The target was a bacterial bleomycin resistance protein.

Target sequence: MRENALVPELAVIDWRTSRTFYRDLIGFEIAYERPEEGFSFLTLGDAQLMIDQIGIGRTFKVEGAPVERPFGRGLNMQIRVADVSVILDRLAAASVALYLPLEEKWYRRDDHEVGNRQFVVADPDGYLLRLFEDLGERRGPIKTFDGAGQLPG

Starting minibinder sequence: SAELLAEAARVIRVTKDYMKRQQAGIGRHLTKLQIEESPDNPDLHAMLKEVDAEVEREKAARQ

Predicted structure:
């Protein structure tokens, strides 16, 4: 396995809970782990992330700051997946609520739009996962610069 | 075994914490998995009953 240039490492309160959540409900695979350190390296397609239990090994935190959920305040991790419906079914079966329900969202990118079929769920420590299927591109709105009100055919 | 008893106790403690945090579904999932490992543990079955009720309360509160 080739590690990505950027791999988030999430500090977690309980490694076994987070490991179960990411593997069983979201569908990550464990690429490797060090259980004695409460550490797992997780993959889902090209996405890579690490979970690391606070208090067993090295913990990266600001000295004197409280370690308090929710973690990752202001962060959401956008993760491309093949099929959001499979993940949603597992979350529903486990009665895990979503932070943001399934939606279709189109974003402007230069002269066109790119689409996501996406939802957001909070992990056991409050890290937000934004899981999406790529819907591809569509042509942006017609611009008329000469005053003509023509639309493309 | 002593390891299974210790793990059941941990799962119960963690499940109670998730119930307090309005994430009872996570705790329920963990409790159900631990029952697969320790099907005769009465404390896990009691925990499952409690967390099932909390899941229903959380669902009702979101409507």
């Amino acid at each position: 396995m080739r590690e990505n240039a950027l791999v988030p490492e999430l500090a977690v309160i309980d490694w076994r809970t987070s490991r179960t959540f990411y593997r069983d409900l979201i569908g990550f695979e464990i690429a490797y782990e060090r259980p004695e350190e409460g550490f797992s390296f997780l993959t889902l397609g090209d996405a890579q992330l690490m979970i690391d239990q606070i208090g067993i090994g090295r913990t990266f935190k600001v000295e004197g700051a409280p370690v308090e959920r929710p973690f990752g305040r202001g962060l959401n991790m956008q993760i491309r997946v093949a099929d959001v419906s499979v993940i949603l079914d597992r979350l529903a079966a486990a009665s895990v609520a979503l932070y943001l329900p399934l939606e279709e969202k189109w974003y402007r990118r230069d002269d066109h739009e790119v689409g996501n079929r996406q939802f957001v769920v909070a992990d056991p420590d409050g890290y937000l996962l934004r899981l999406f299927e790529d819907l591809g591109e569509r042509r942006g709105p017609i611009k008329t610069f000469d005053g003509a009100g023509q639309l493309p055919g | 075994s002593a390891e299974l008893l210790a793990e059941a106790a941990r799962v119960i403690r963690v499940t109670k914490d998730y119930m307090k945090r309005q994430q009872a579904g996570i705790g329920r999932h963990l409790t159900k998995l631990q029952i697969e490992e320790s099907p005769d543990n009465p404390d896990l079955h009691a925990m499952l009953k409690e967390v099932d009720a909390e899941v229903e309360r959380e669902k009702a509160a979101r409507q």

Every structure and outcome here was a computational prediction, not a laboratory measurement.

The first design made the substitution D17A in helix 1 of the binder, where the aspartate had formed a salt bridge with target R69. Applied to the starting binder, D17A was predicted to be detrimental to binding. The variant could not be placed reliably on the target. Alanine cannot pair with arginine, so the salt bridge had probably helped to anchor the helix.

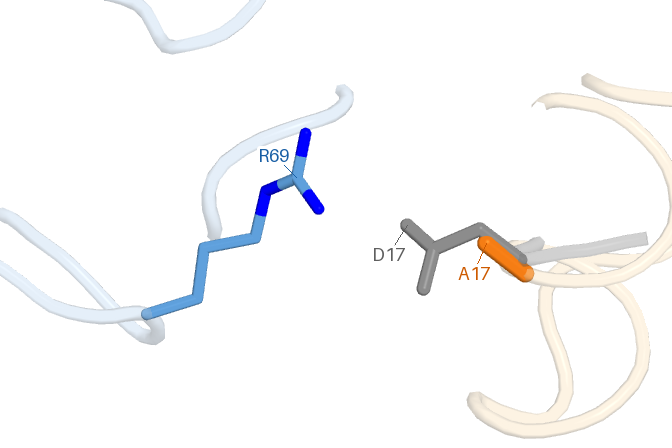
Binder D17A beside target R69, with the old side chain in gray, the new one in orange and the target residue in blue. Here and below, any dashes link polar atoms that lie close in one sampled model; the description keeps to bonds found in a majority of the models.

One turn along, binder R21 lay against target R69 despite their shared positive charge, and R21E reversed its charge. Versus the starting design, this variant was modelled as a far weaker binder. No dependable binding arrangement emerged. Glutamate might have seemed the natural partner for R69, but the reach and hydrogen-bonding ability of arginine may have mattered more than the repulsion.

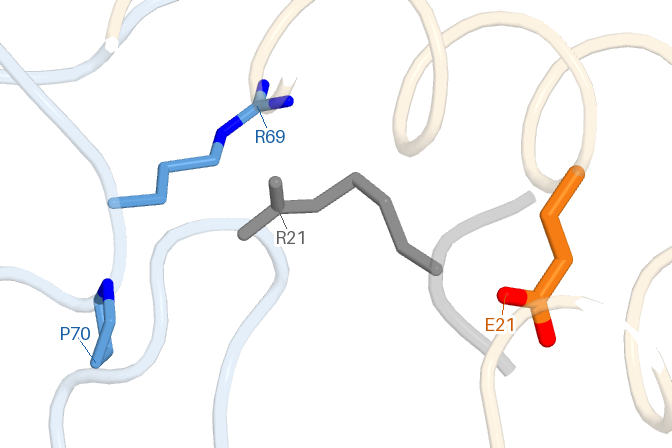
Binder R21E, superimposed on the earlier design's pose, with target R69 and P70.

In helix 3, V55W replaced a binder valine that rested on target S95. For V55W, the model expected binding to fall sharply. The binder's position became uncertain, perhaps because the large indole ring could not fit where valine had sat.

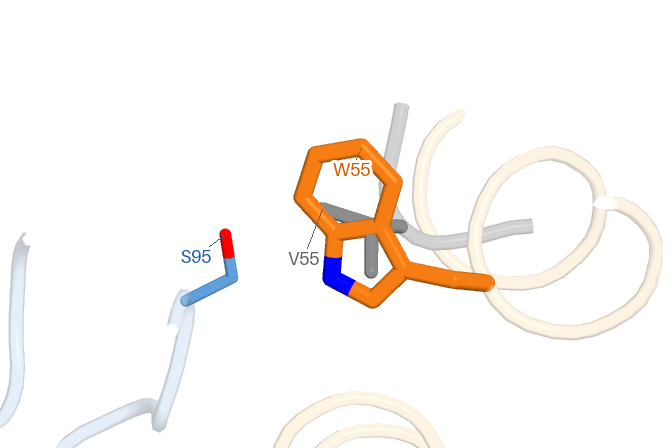
Binder V55W next to target S95.

The next design combined E7R in helix 1 with L30K in helix 2. Binder E7 had formed a salt bridge with target R16, while binder L30 had packed against target T17 and T20. With both substitutions made, predicted binding was severely compromised, and no convincing complex was found. Arginine would have faced a like charge and lysine would have brought charge into a packed site, although the two effects could not be separated.

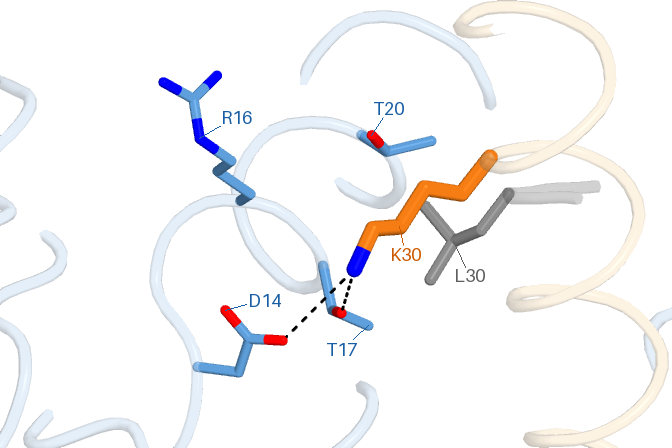
Binder L30K among target D14, R16, T17 and T20.

Again from the starting sequence, H29F replaced a helix 2 histidine that hydrogen-bonded to target D24 and leaned on target L25. This substitution was predicted to be beneficial for binding, and it was carried forward. Phenylalanine packed against target T20, D24, L25 and A94. Elsewhere, binder R10 gained a hydrogen bond to target T17, and binder Y18 lost one to the backbone of target P124. Broad contact from a nonpolar ring apparently suited this patch better than the histidine's polar bond.

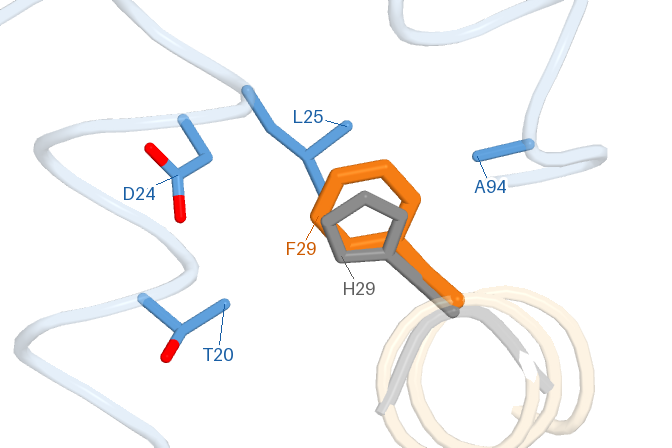
Binder H29F with target T20, D24, L25 and A94.

K20E in helix 1 and T31V in helix 2 then changed two binder residues that had no lasting contact with the target. Versus the best design so far, this variant was predicted to be the stronger binder, and both substitutions were kept. Neither new side chain engaged the target, but binder I26 gained packing against target V96. An indirect effect on helix positioning or overall charge was possible, though neither substitution could be credited alone.

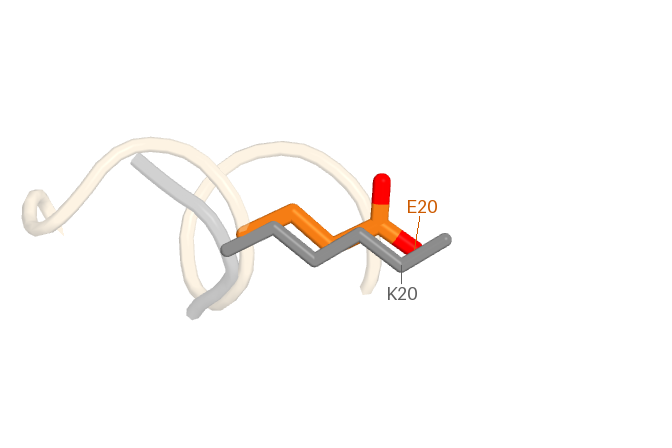
Binder K20E, with no target residue near enough to draw.

On that background, E36K reversed the charge of a helix 2 glutamate that made no consistent target contact. The model expected binding to hold, and the substitution was not adopted. Lysine found no partner either, which suggested that charge mattered little at this position.

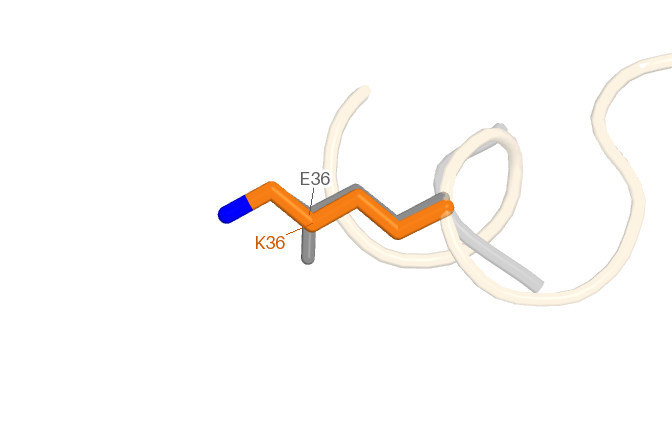
Binder E36K, with no target residue within drawing distance.

G25L added a side chain in helix 2, where the binder's glycine only grazed target A94, S95 and V96. With leucine there, modelled binding was badly compromised. The binder no longer had a well-defined position on the target. Glycine probably allowed the helix to approach closely, so its sparse contacts did not mean there was spare room.

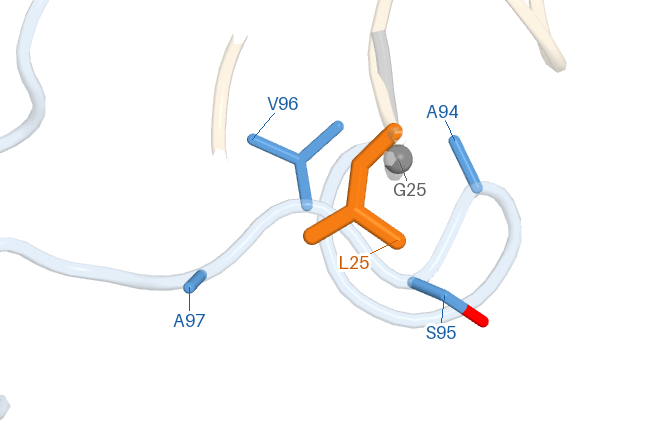
Binder G25L alongside target A94, S95, V96 and A97.

K49V replaced a helix 3 lysine that had no stable partner on the target. Applied to this binder, it was predicted to be neutral for binding, and lysine was retained. Valine also stayed out of the interface, which probably explained why losing the charge made little difference.

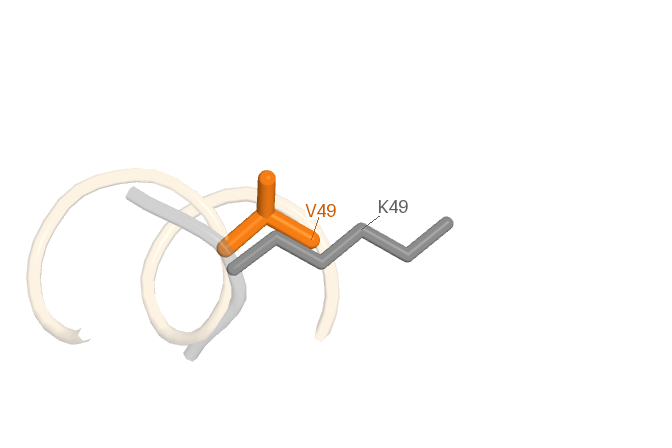
Binder K49V, with no target residue close enough to show.

Y18F and Q22G were tried together. Binder Y18 in helix 1 packed against target T17 and P124, whereas binder Q22, in the following loop, had no persistent contact. Versus the best design so far, the variant was modelled as an about equally good binder, and neither substitution was kept. Phenylalanine preserved the ring's contacts, glycine remained unengaged, and binder R21 gained a hydrogen bond to the backbone of target P124. The tyrosine hydroxyl thus appeared dispensable.

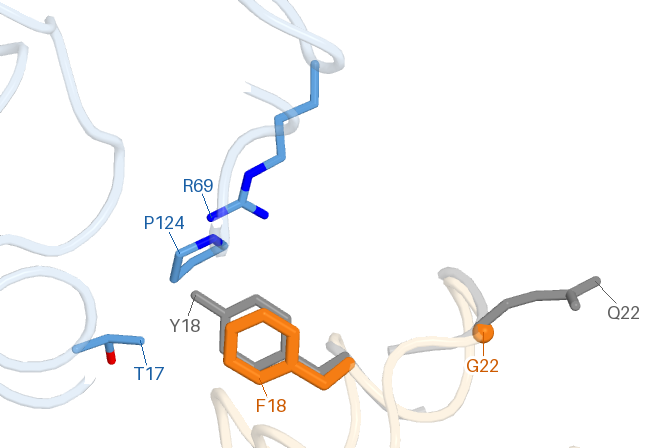
Binder Y18F and Q22G with target T17, R69 and P124.

D17R put a positive charge in place of the binder aspartate that paired with target R69. For D17R, the model expected binding to fall steeply. The new arginine made no sustained target contact, and although binder Y18 gained a hydrogen bond to target R69, this apparently did not compensate. Alanine had merely removed the attraction, whereas arginine probably added repulsion, consistent with its larger penalty.

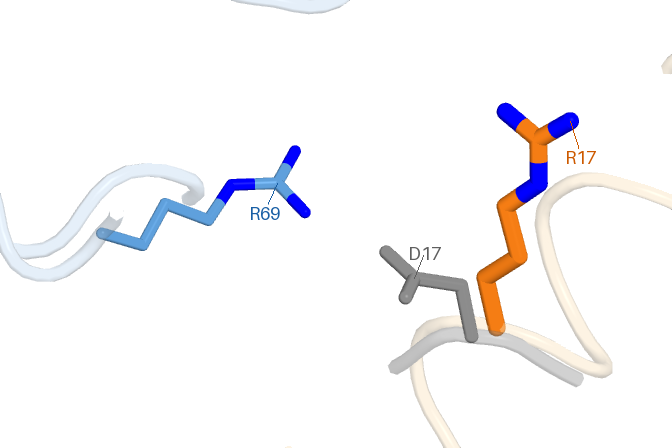
Binder D17R and target R69.

R21L replaced the binder arginine that, in the best design so far, lay against target R69 and hydrogen-bonded to its backbone. With this substitution, predicted binding was compromised. Leucine still packed against R69, but its side chain could not make the hydrogen bond, and the salt bridge from binder D17 to R69 also disappeared. Together with R21E, this suggested that arginine helped to organize the local polar contacts despite the neighboring like charge.

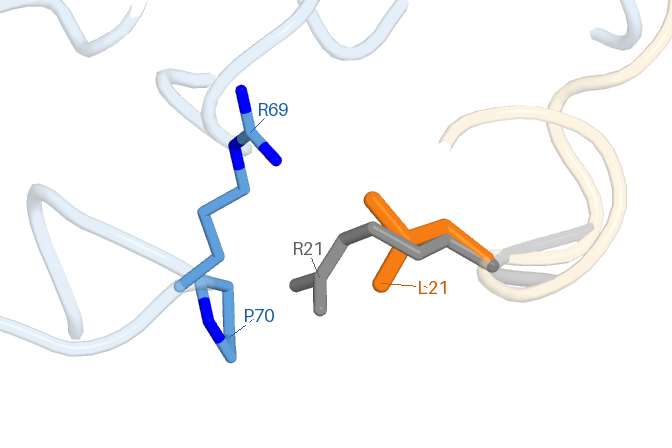
Binder R21L near target R69 and P70.

Another design paired D17S with F29L. Binder D17 had supplied the salt bridge to target R69, and binder F29 had covered target T20, D24, L25 and A94. The pair was predicted to be strongly detrimental to binding. Serine only brushed R69, and leucine reached just T20 and L25. Binder R10 also lost its hydrogen bond to target T17, and binder I26 lost its packing against target F21 and V96. Both sites seemed to loosen, but the share due to each substitution was unknown.

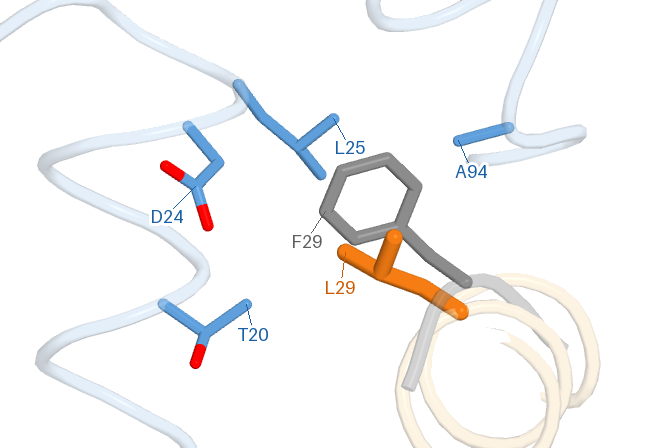
Binder F29L with target T20, D24, L25 and A94.

E7H and L33K changed the binder glutamate that paired with target R16 and a helix 2 leucine that lightly touched target T20 and D24. Versus the best design so far, this variant was expected to be the weaker binder. Lysine packed against T20 and formed a salt bridge with D24, but histidine scarcely reached R16, and binder R10 lost its hydrogen bond to target T17. The losses along helix 1 may have outweighed the new salt bridge, although neither substitution was tested alone.

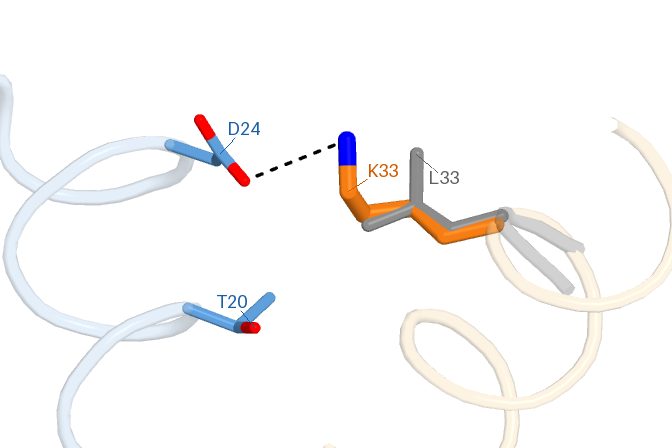
Binder L33K beside target T20 and D24.

Y18L exchanged the binder ring that rested on target T17 and P124 for a smaller, branched side chain. For Y18L, the model expected binding to rise, and the substitution was carried forward. Leucine kept the contact with P124, while binder V14 now packed against target T17 and binder R21 hydrogen-bonded to the backbone of target P124. The smaller residue may have let helix 1 settle so that its neighbors fitted better.

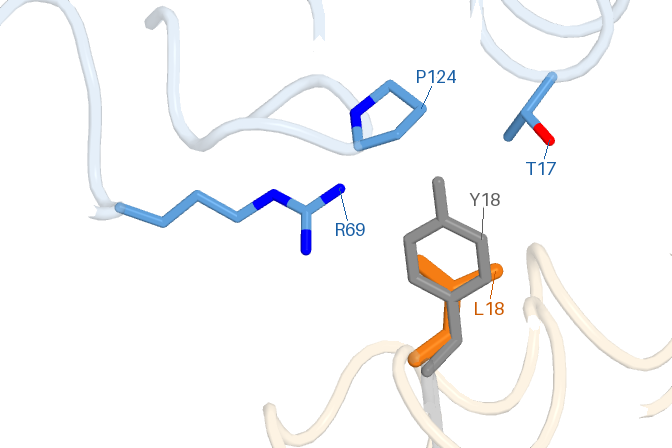
Binder Y18L with target T17, R69 and P124.

In helix 2, I26R replaced a binder isoleucine nestled among target F21, V96 and P124. With arginine in its place, computed binding was severely compromised. The prediction gave no trustworthy placement of the binder. These nonpolar target residues probably offered neither room for a long side chain nor compensation for burying its charge.

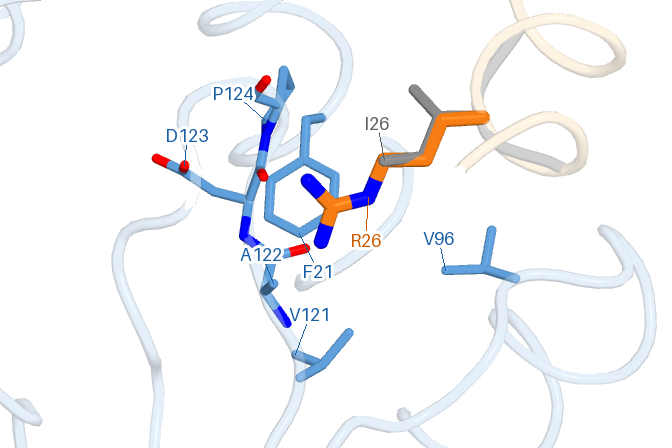
Binder I26R, superimposed on the earlier design's pose, with target F21, V96, V121, A122, D123 and P124.

L18F was combined with K49A. Binder L18 had rested on target P124, while binder K49 had no regular target contact. Applied together, the substitutions were predicted to be detrimental to binding, and neither was kept. Phenylalanine contacted target T17 and P124, binder V14 lost its packing against T17, and alanine stayed clear of the target. Since K49V had been neutral, the return of a ring at position 18 was the likelier cause, though this design did not isolate it.

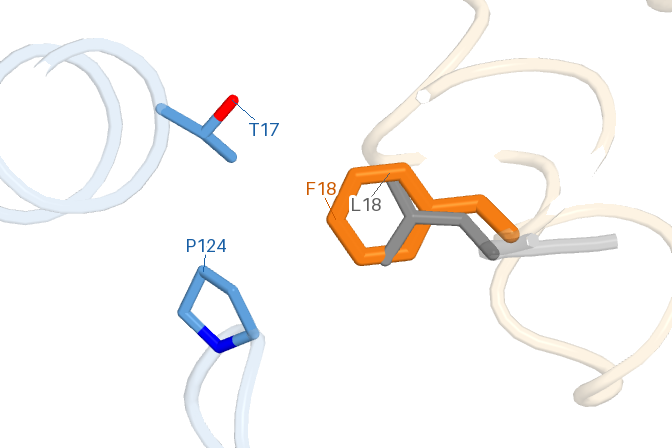
Binder L18F next to target T17 and P124.

The best design overall carried Y18L, K20E, H29F and T31V. It was predicted to bind far better than the starting design, and its interface was modelled with confidence.

Final minibinder sequence: SAELLAEAARVIRVTKDLMERQQAGIGRFLVKLQIEESPDNPDLHAMLKEVDAEVEREKAARQ

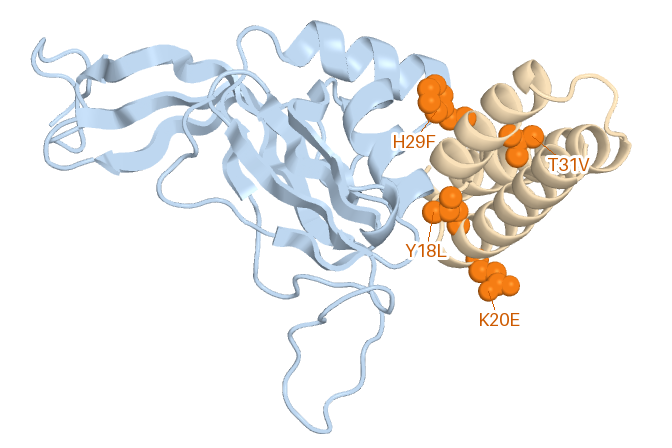
The whole final complex, with the target in pale blue, the binder in pale orange and the side chains that differ from the start as orange spheres.

Taken together, the predictions favored a closely fitted nonpolar center. Binder I26 lay against target F21, V96 and P124, binder F29 spread over target T20, D24, L25 and A94, and binder L30 covered target T17 and T20. Size preferences were local: phenylalanine did best at position 29, but leucine did better than a ring at position 18, where it met target P124 while binder V14 reached target T17.

Around that center, the predictions favored acidic residues at binder positions 7 and 17, facing target R16 and R69 respectively, and arginine at position 21, able both to pack and to hydrogen-bond to the target backbone. Binder R10 paired with target D14 and hydrogen-bonded to target T17, while binder Q23, R28 and R62 contacted target D123, S95 and A97 respectively, though none of these binder positions was varied.

The predictions disfavored added bulk at binder G25 or V55, a charge at I26 and possibly L30, loss of the acid at D17 and possibly E7, and replacing R21 merely because it sat near another arginine. Binder positions 36 and 49, away from the interface, appeared more tolerant of change.